# Fitting an antibody to the aromatic face of a cold shock domain

Exposed aromatic rings favor a nonpolar partner, while charged side chains need water or an opposite charge. The site on this cold shock domain-containing protein from Planctomycetota has both, side by side, and an antibody Fv has to accommodate them together. Every structure and outcome here comes from prediction, and none from measurement.

Target: MSNQPVPGDRLNTEGAVKWFDSRKGFGFIVGPNGEDIFVHYSVIQGDGFKALDDGTQVKYEAEFTPKGWRATAVSLSGGATDSSPEVVVRPQHQRTPSR

Starting Fv: VH: EVKLVESGGGLVQPGGSLRLACATSGFDDDDNGMSWVRQPPGKALEWLGFIINIDGVVTTEYSASVKGRFTISRDNSQSSLYLQMNTLRAEDSATYYCARIDLKTKGTFDYWGQGTLVTVSA VL: DIVMTQSPSSLAVSAGEKVTMNCKSSQSLLKRSGAPRFLAWYQQKPGQSPKLLIYWLSTRYSGVPDRFTGSGSGTDFALTISSVQAEDLAVYYCKQNFDDDTFGGGTKLEIK

A model of the two together, with the target as the first chain:
Amino acid sequence: MSNQPVPGDRLNTEGAVKWFDSRKGFGFIVGPNGEDIFVHYSVIQGDGFKALDDGTQVKYEAEFTPKGWRATAVSLSGGATDSSPEVVVRPQHQRTPSR
Amino acid sequence: EVKLVESGGGLVQPGGSLRLACATSGFDDDDNGMSWVRQPPGKALEWLGFIINIDGVVTTEYSASVKGRFTISRDNSQSSLYLQMNTLRAEDSATYYCARIDLKTKGTFDYWGQGTLVTVSA
Amino acid sequence: DIVMTQSPSSLAVSAGEKVTMNCKSSQSLLKRSGAPRFLAWYQQKPGQSPKLLIYWLSTRYSGVPDRFTGSGSGTDFALTISSVQAEDLAVYYCKQNFDDDTFGGGTKLEIK
Repeated sequence: MSNQPVPGDRLNTEGAVKWFDSRKGFGFIVGPNGEDIFVHYSVIQGDGFKALDDGTQVKYEAEFTPKGWRATAVSLSGGATDSSPEVVVRPQHQRTPSR
Repeated sequence: EVKLVESGGGLVQPGGSLRLACATSGFDDDDNGMSWVRQPPGKALEWLGFIINIDGVVTTEYSASVKGRFTISRDNSQSSLYLQMNTLRAEDSATYYCARIDLKTKGTFDYWGQGTLVTVSA
Repeated sequence: DIVMTQSPSSLAVSAGEKVTMNCKSSQSLLKRSGAPRFLAWYQQKPGQSPKLLIYWLSTRYSGVPDRFTGSGSGTDFALTISSVQAEDLAVYYCKQNFDDDTFGGGTKLEIK
């Protein structure tokens, strides 16, 4: 049988966003072996969580926990997927999505 | 063995307040989401709001019909979800359900409680 | 706000018949580059709480029989039961979570 990850195992790599809900503030990255890597908006650099369409390439760090793989840091990969960010002025307290 | 049990429903006068509780068990207190949904007798389901707690960061959203009057909160030490309802109106009469938000399915409601009835009448 | 409209409001069929019920959204539920993840169906049997039936447009929740099929596109969605069983007596609700969460008005299925 294949080796299972153990708590404390880590990833530091690139992958594609499976999906991300910017309103609810969470989603998943597709891991190297097809795993679901859980992502909370708070570990995504800046306001990058609003640019995480399906398939967006990201650099991420993750740790395996009893609940599964969990991202600890996420950033957009280099500018091949995005030209320049638009100027966006955001108060710090508005990191969470709202209606 | 996920279990959700609502309580606190009853008869209340218009303009009054009521607090519903949802006892939760069978899943972790962290990294989950909960929602309240109501159903007036003989009518359709109506979503009211959610609360999502991930890494100690709490996010709430409310439907327009209850925003400003209802508040969703969570007490992880008691494994309880609450709905504080203020300024109640006759149209708030309904069975109130709590439901768990399945994080892997982008927010579908995979477990529901049995419901608790709220009747608002003069 | 996205309005979800279900039709018909009720229908009655004989056991073994195929039934299709419809759900229409007032706005497209497709992201430009995304998979169809914003539509779900719930079943509510008489006297019971709702239960999740279909999520992500067409994926059956655990334990749901394969006679239940979800389908659709952008604004037009359907739930099909290929061979209705007596136990399928229920009200069926579609729900979107593209923006907030909005249920349709429901379709009541009766078995003749």

Numbering runs sequentially along each chain. Antibody residues carry VH or VL, and residues without either label belong to the target. Each candidate is built from, and compared with, the best design so far: the template.

## Around K24 and F26

The first candidate changes I to R at position 52 of VH and D to S at position 101 of VL. The isoleucine packs against K24 and F26, and the aspartate forms a salt bridge with K24. This pair is predicted to bind more weakly and is dropped. The arginine keeps the packing but brings positive charge near K24, just as the serine gives up the salt bridge. Charge mismatch is a plausible cause.

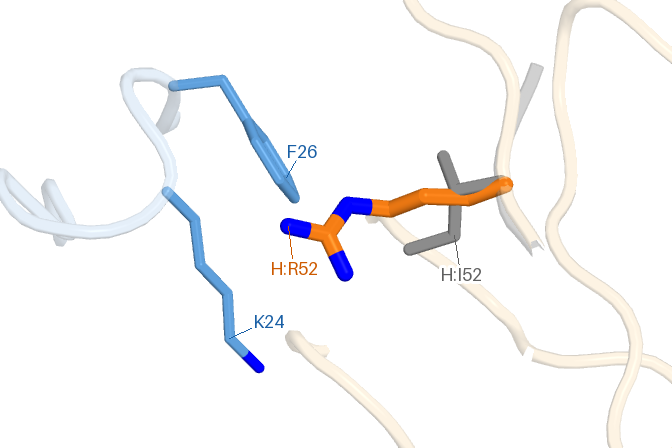
VH I to R at position 52 beside K24 and F26, with the old binder overlaid on the new pose, the old side chain gray, the new one orange and target residues blue. Only one of the repeated predictions is pictured each time, with dashes for its possible hydrogen bonds; the text goes by what most predictions agree on, which may be fewer bonds.

Next come L to I at position 103 of VH, which rests on F26, and N to D at position 97 of VL, which has no stable contact. The modelled interface improves, and this becomes the template. VH I103 reaches F38 as well as F26. VL D97 hydrogen-bonds to R23 through backbone and takes over the K24 salt bridge from VL D101. Broader ring coverage or a better-placed acid could be responsible.

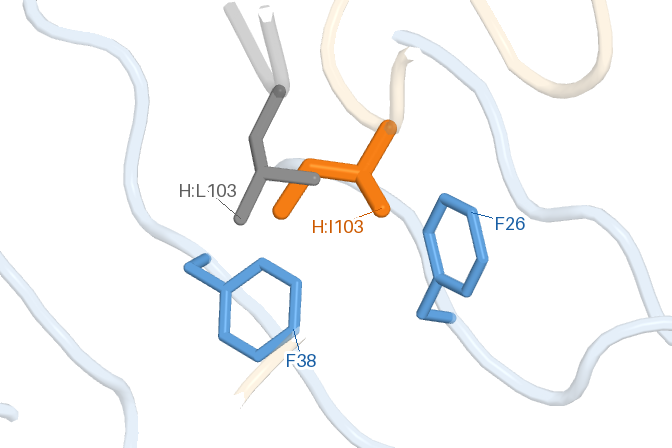
VH L to I at position 103, with F26 and F38.

## The VL loops, CDR-H1 and CDR-H2

In VL, G to T at position 34 accompanies F to A at position 98. The original residues only graze D54 and R23, respectively. The prediction is about level, so the template stays. The threonine hydrogen-bonds to D54, but VL A35 loses its own bond there, perhaps an even trade.

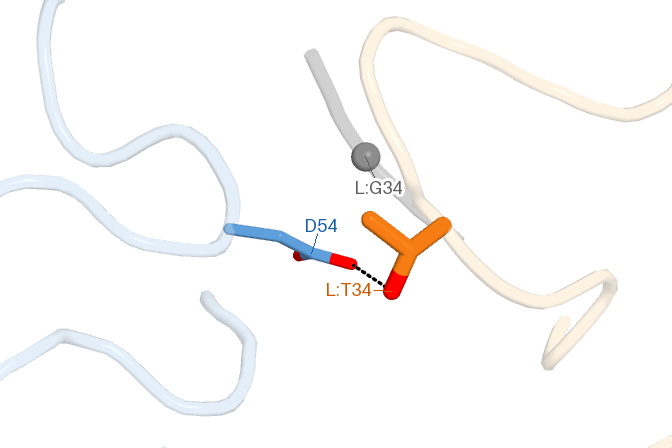
VL G to T at position 34, with D54.

D to G at position 31 of VH removes an acid paired with K67 and R70, while D to G at position 100 of VL replaces one that brushes R23. Predicted binding hardly moves, and neither is kept. VH G31 loses the salt bridges, and VL G100 takes over a backbone hydrogen bond to R23 from VL D99. Those bridges may be worth little, as is common when water competes.

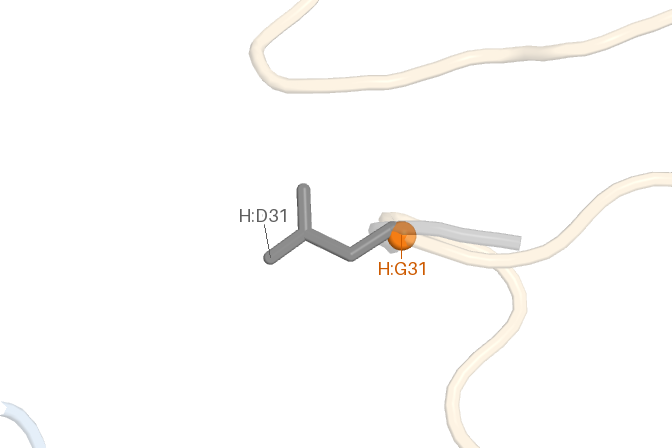
VH D to G at position 31, with the old binder overlaid on the new pose and no target residue near enough to draw.

Another candidate makes G to M at position 56 and T to I at position 59, both in VH. The glycine has no steady partner, and the threonine skims R23 and Y41. The result is a tie, leaving the template in place. The isoleucine packs on Y41 and the methionine just reaches S98, apparently adding little.

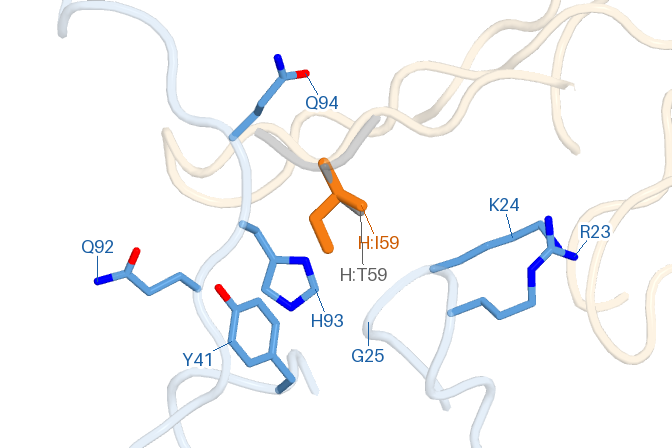
VH T to I at position 59, with target residues including R23, K24 and Y41.

K to P at position 104 of VH, lightly touching W19 and F28, is paired with R to K at position 32 of VL, which has no lasting contact. The modelled interface is essentially unchanged, and both are set aside. The proline grazes F28 and the new lysine finds no partner, so little seems gained or lost.

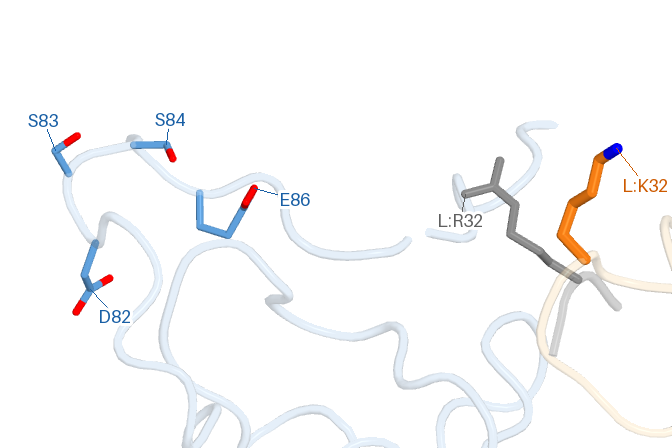
VL R to K at position 32, with D82, S83, S84 and E86.

## CDR-H3 and the W19 region

Now VH receives K to R at position 104 and K to S at position 106. VH K104 has only its light contacts, whereas VH K106 packs on W19 and D21 and forms a salt bridge with D21, close to the like-charged K24. The candidate is predicted to bind more tightly and becomes the template.

In a shifted pose, the arginine lies against F28 and pairs with D36, a natural role for its flat, charged tip. The serine fits against W19, D21 and F26, hydrogen-bonding to D21 and, through backbone, to K24. Relief of repulsion may help too, though neither substitution can take sole credit.

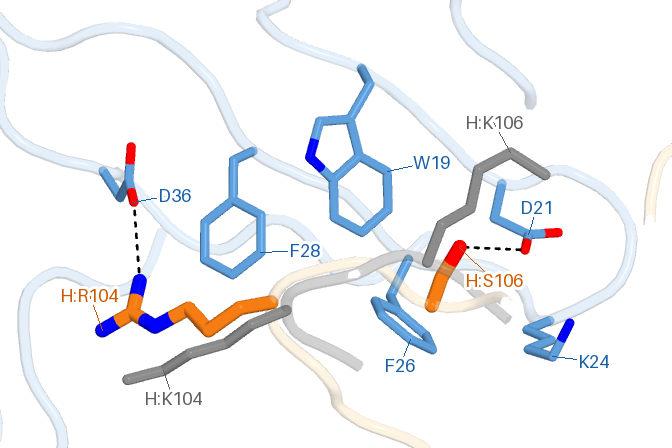
VH K to S at position 106 and K to R at position 104, with W19, D21, K24, F26, F28 and D36.

S to T at position 106 of VH enlarges that serine. With it comes R to P at position 37 of VL, replacing an arginine that packs on W19, hydrogen-bonds to the F20 backbone and pairs with D54. The candidate falls far behind in the prediction and is discarded. The pose moves, and neither new residue holds a contact. Threonine's branch may crowd the spot, and proline cannot supply arginine's polar interactions.

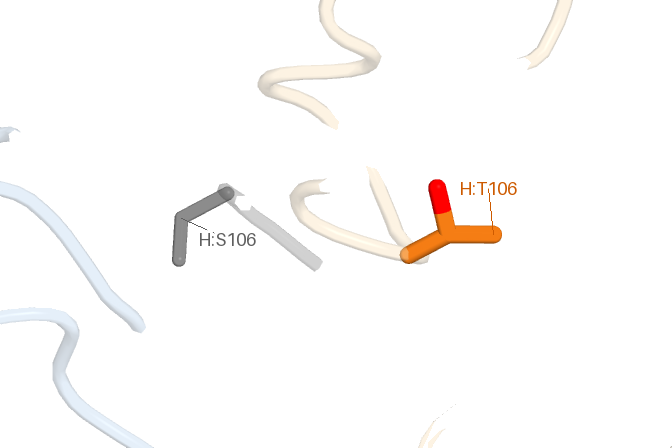
VH S to T at position 106, with the old binder overlaid on the new pose and no target residue near enough to draw.

## CDR-H2 and its neighbors

Within VH, I to K at position 54 joins V to G at position 57. The isoleucine covers F26, F38 and H40, and the valine covers H40 and Y41. The modelled interface deteriorates sharply, so the template stands. The lysine retains only F38 and the glycine disengages, suggesting that these rings need nonpolar cover.

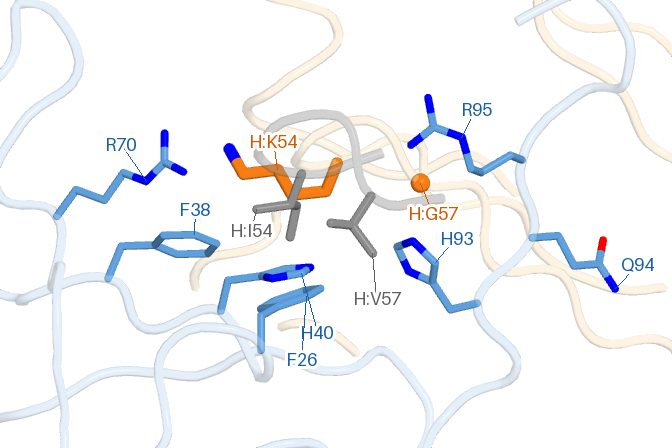
VH I to K at position 54 and V to G at position 57, with target residues including F26, F38, H40 and R70.

V to I at position 58 of VH alters a contact with T96, and F to L at position 98 of VL alters a glancing one with R23. The prediction shows no real difference, and neither is adopted. The isoleucine leaves T96 while the leucine still grazes R23, so the T96 contact looks dispensable.

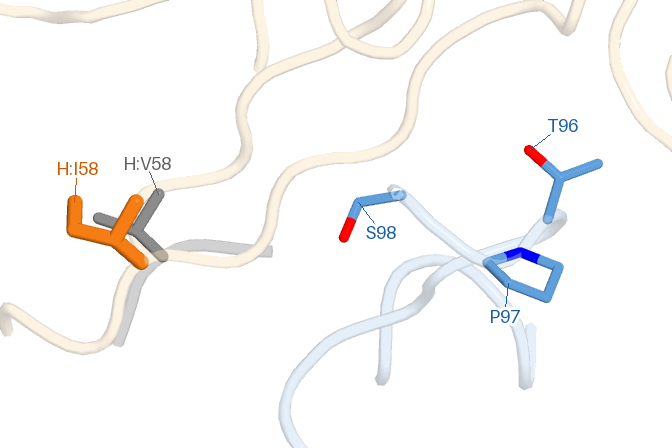
VH V to I at position 58, with T96, P97 and S98.

The following candidate has F to Y at position 50 of VH, which packs on R23 and K24, and W to L at position 56 of VL, which packs on W19. Predicted binding is much weaker, and the pair is rejected. The tyrosine keeps only K24, and the leucine scarcely reaches W19. Lost ring-to-ring packing or an awkward new hydroxyl could explain the shifted pose.

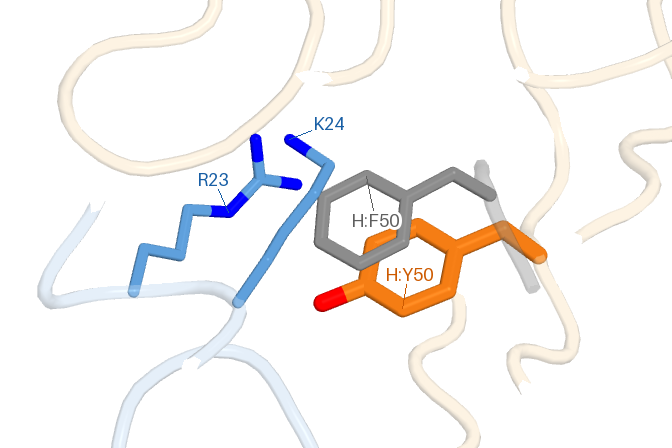
VH F to Y at position 50, with R23 and K24.

## CDR-H3 and the surrounding loops

In VH, D to F at position 28 replaces a salt-bridge partner of K67, and I to V at position 103 shortens the side chain on F26 and F38. The candidate comes out about even and is not carried forward. The phenylalanine makes no steady contact, the valine keeps only F26, and VH D31 also releases K67. Neither the K67 bridges nor this F38 contact appears essential.

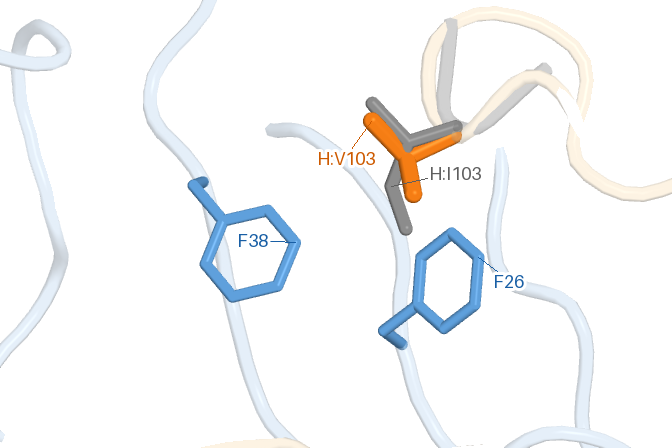
VH I to V at position 103, with F26 and F38.

V to G at position 57 of VH returns, this time with S to N at position 106 of VH. The valine sits on H40 and Y41, and the serine among W19, D21, K24 and F26. The modelled interface deteriorates badly, and the template is retained. The asparagine hydrogen-bonds to D21 and K24 but loses F26, while the glycine again makes no stable contact. Both candidates lacking the valine fare poorly, which implicates its loss without isolating it.

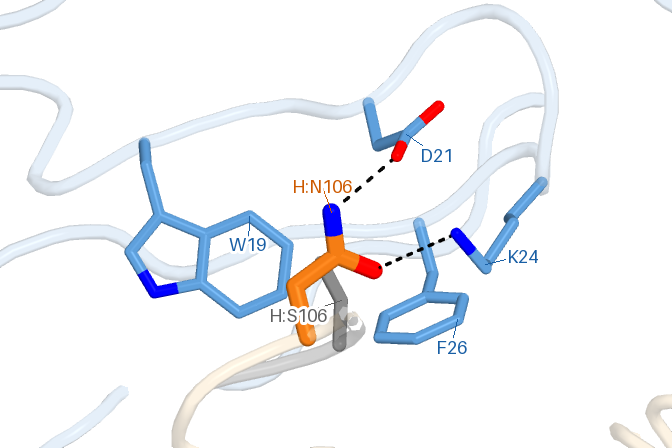
VH S to N at position 106, with W19, D21, K24 and F26.

V to E at position 58 of VH, on T96, is combined with R to F at position 37 of VL, the partner of W19, F20 and D54. This candidate is predicted to bind far more weakly and is dropped. The glutamate only brushes T96 and P97, and the phenylalanine fails to engage. Since losing T96 was tolerated earlier, the missing arginine is the likelier cause, though the added charge may matter.

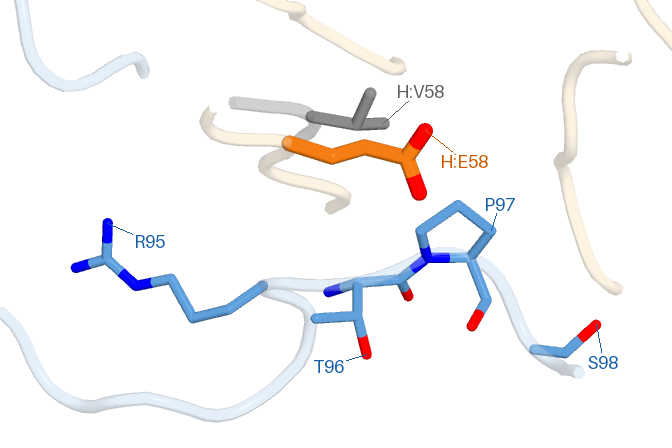
VH V to E at position 58, with R95, T96, P97 and S98.

I to W at position 101 of VH, which packs on K24, comes with G to Y at position 34 of VL, which grazes D54. They come out behind in the prediction and are not kept. The tyrosine barely meets D54 and G55. The tryptophan adds F26, but VH S106 loses its packing on D21 and its bond to K24, so extra bulk may displace a useful neighbor.

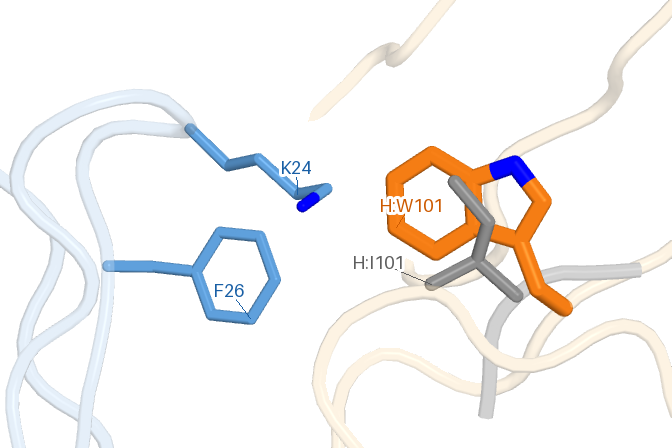
VH I to W at position 101, with K24 and F26.

R to E at position 104 of VH and R to D at position 37 of VL reverse two charges. The first arginine engages F28 and D36, and the second W19, F20 and D54. Predicted binding weakens greatly, and the template stays. The glutamate merely skims F28 and K67, and the aspartate loses contact. Acids probably suit neither position, because the former salt-bridge partners are acidic too.

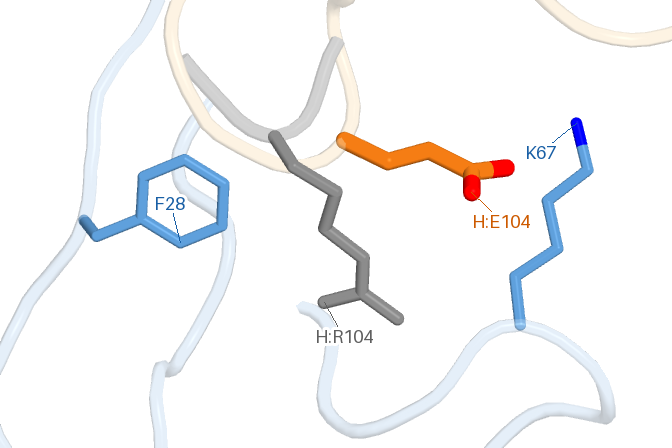
VH R to E at position 104 near F28 and K67, with the old binder overlaid on the new pose.

## What this target wants

The best design carries VH I103, R104 and S106 together with VL D97. It comes out far ahead of the start in the prediction, with moderate confidence in its modelled interface.

Final Fv: VH: EVKLVESGGGLVQPGGSLRLACATSGFDDDDNGMSWVRQPPGKALEWLGFIINIDGVVTTEYSASVKGRFTISRDNSQSSLYLQMNTLRAEDSATYYCARIDIRTSGTFDYWGQGTLVTVSA VL: DIVMTQSPSSLAVSAGEKVTMNCKSSQSLLKRSGAPRFLAWYQQKPGQSPKLLIYWLSTRYSGVPDRFTGSGSGTDFALTISSVQAEDLAVYYCKQDFDDDTFGGGTKLEIK

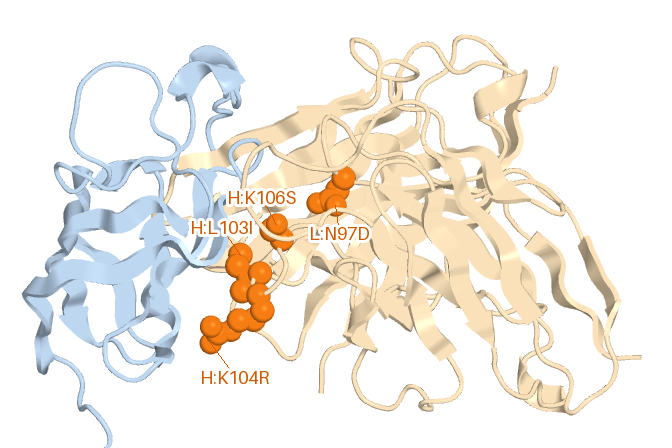
The final complex, with the target pale blue, the binder pale orange and side chains that differ from the start as orange spheres.

Because substitutions came in pairs, the lessons for single positions are inferences. The predictions favor aliphatic side chains at VH 52, 54, 57 and 103 over the target's F26, F38, H40 and Y41, along with VH F50 against R23 and K24 and VL W56 against W19. They favor arginines at VH 104 and VL 37, each combining ring contact with a salt bridge, to D36 and D54 respectively. A small hydrogen-bonding serine suits VH 106, and acidic residues in CDR-L3 complement the basic R23 and K24 loop.

The K67 salt bridges and VL 98 look more forgiving. The predictions argue against positive charge near K24, extra bulk at VH 101 or 106, uncovering the aromatic rings, and replacing VL R37.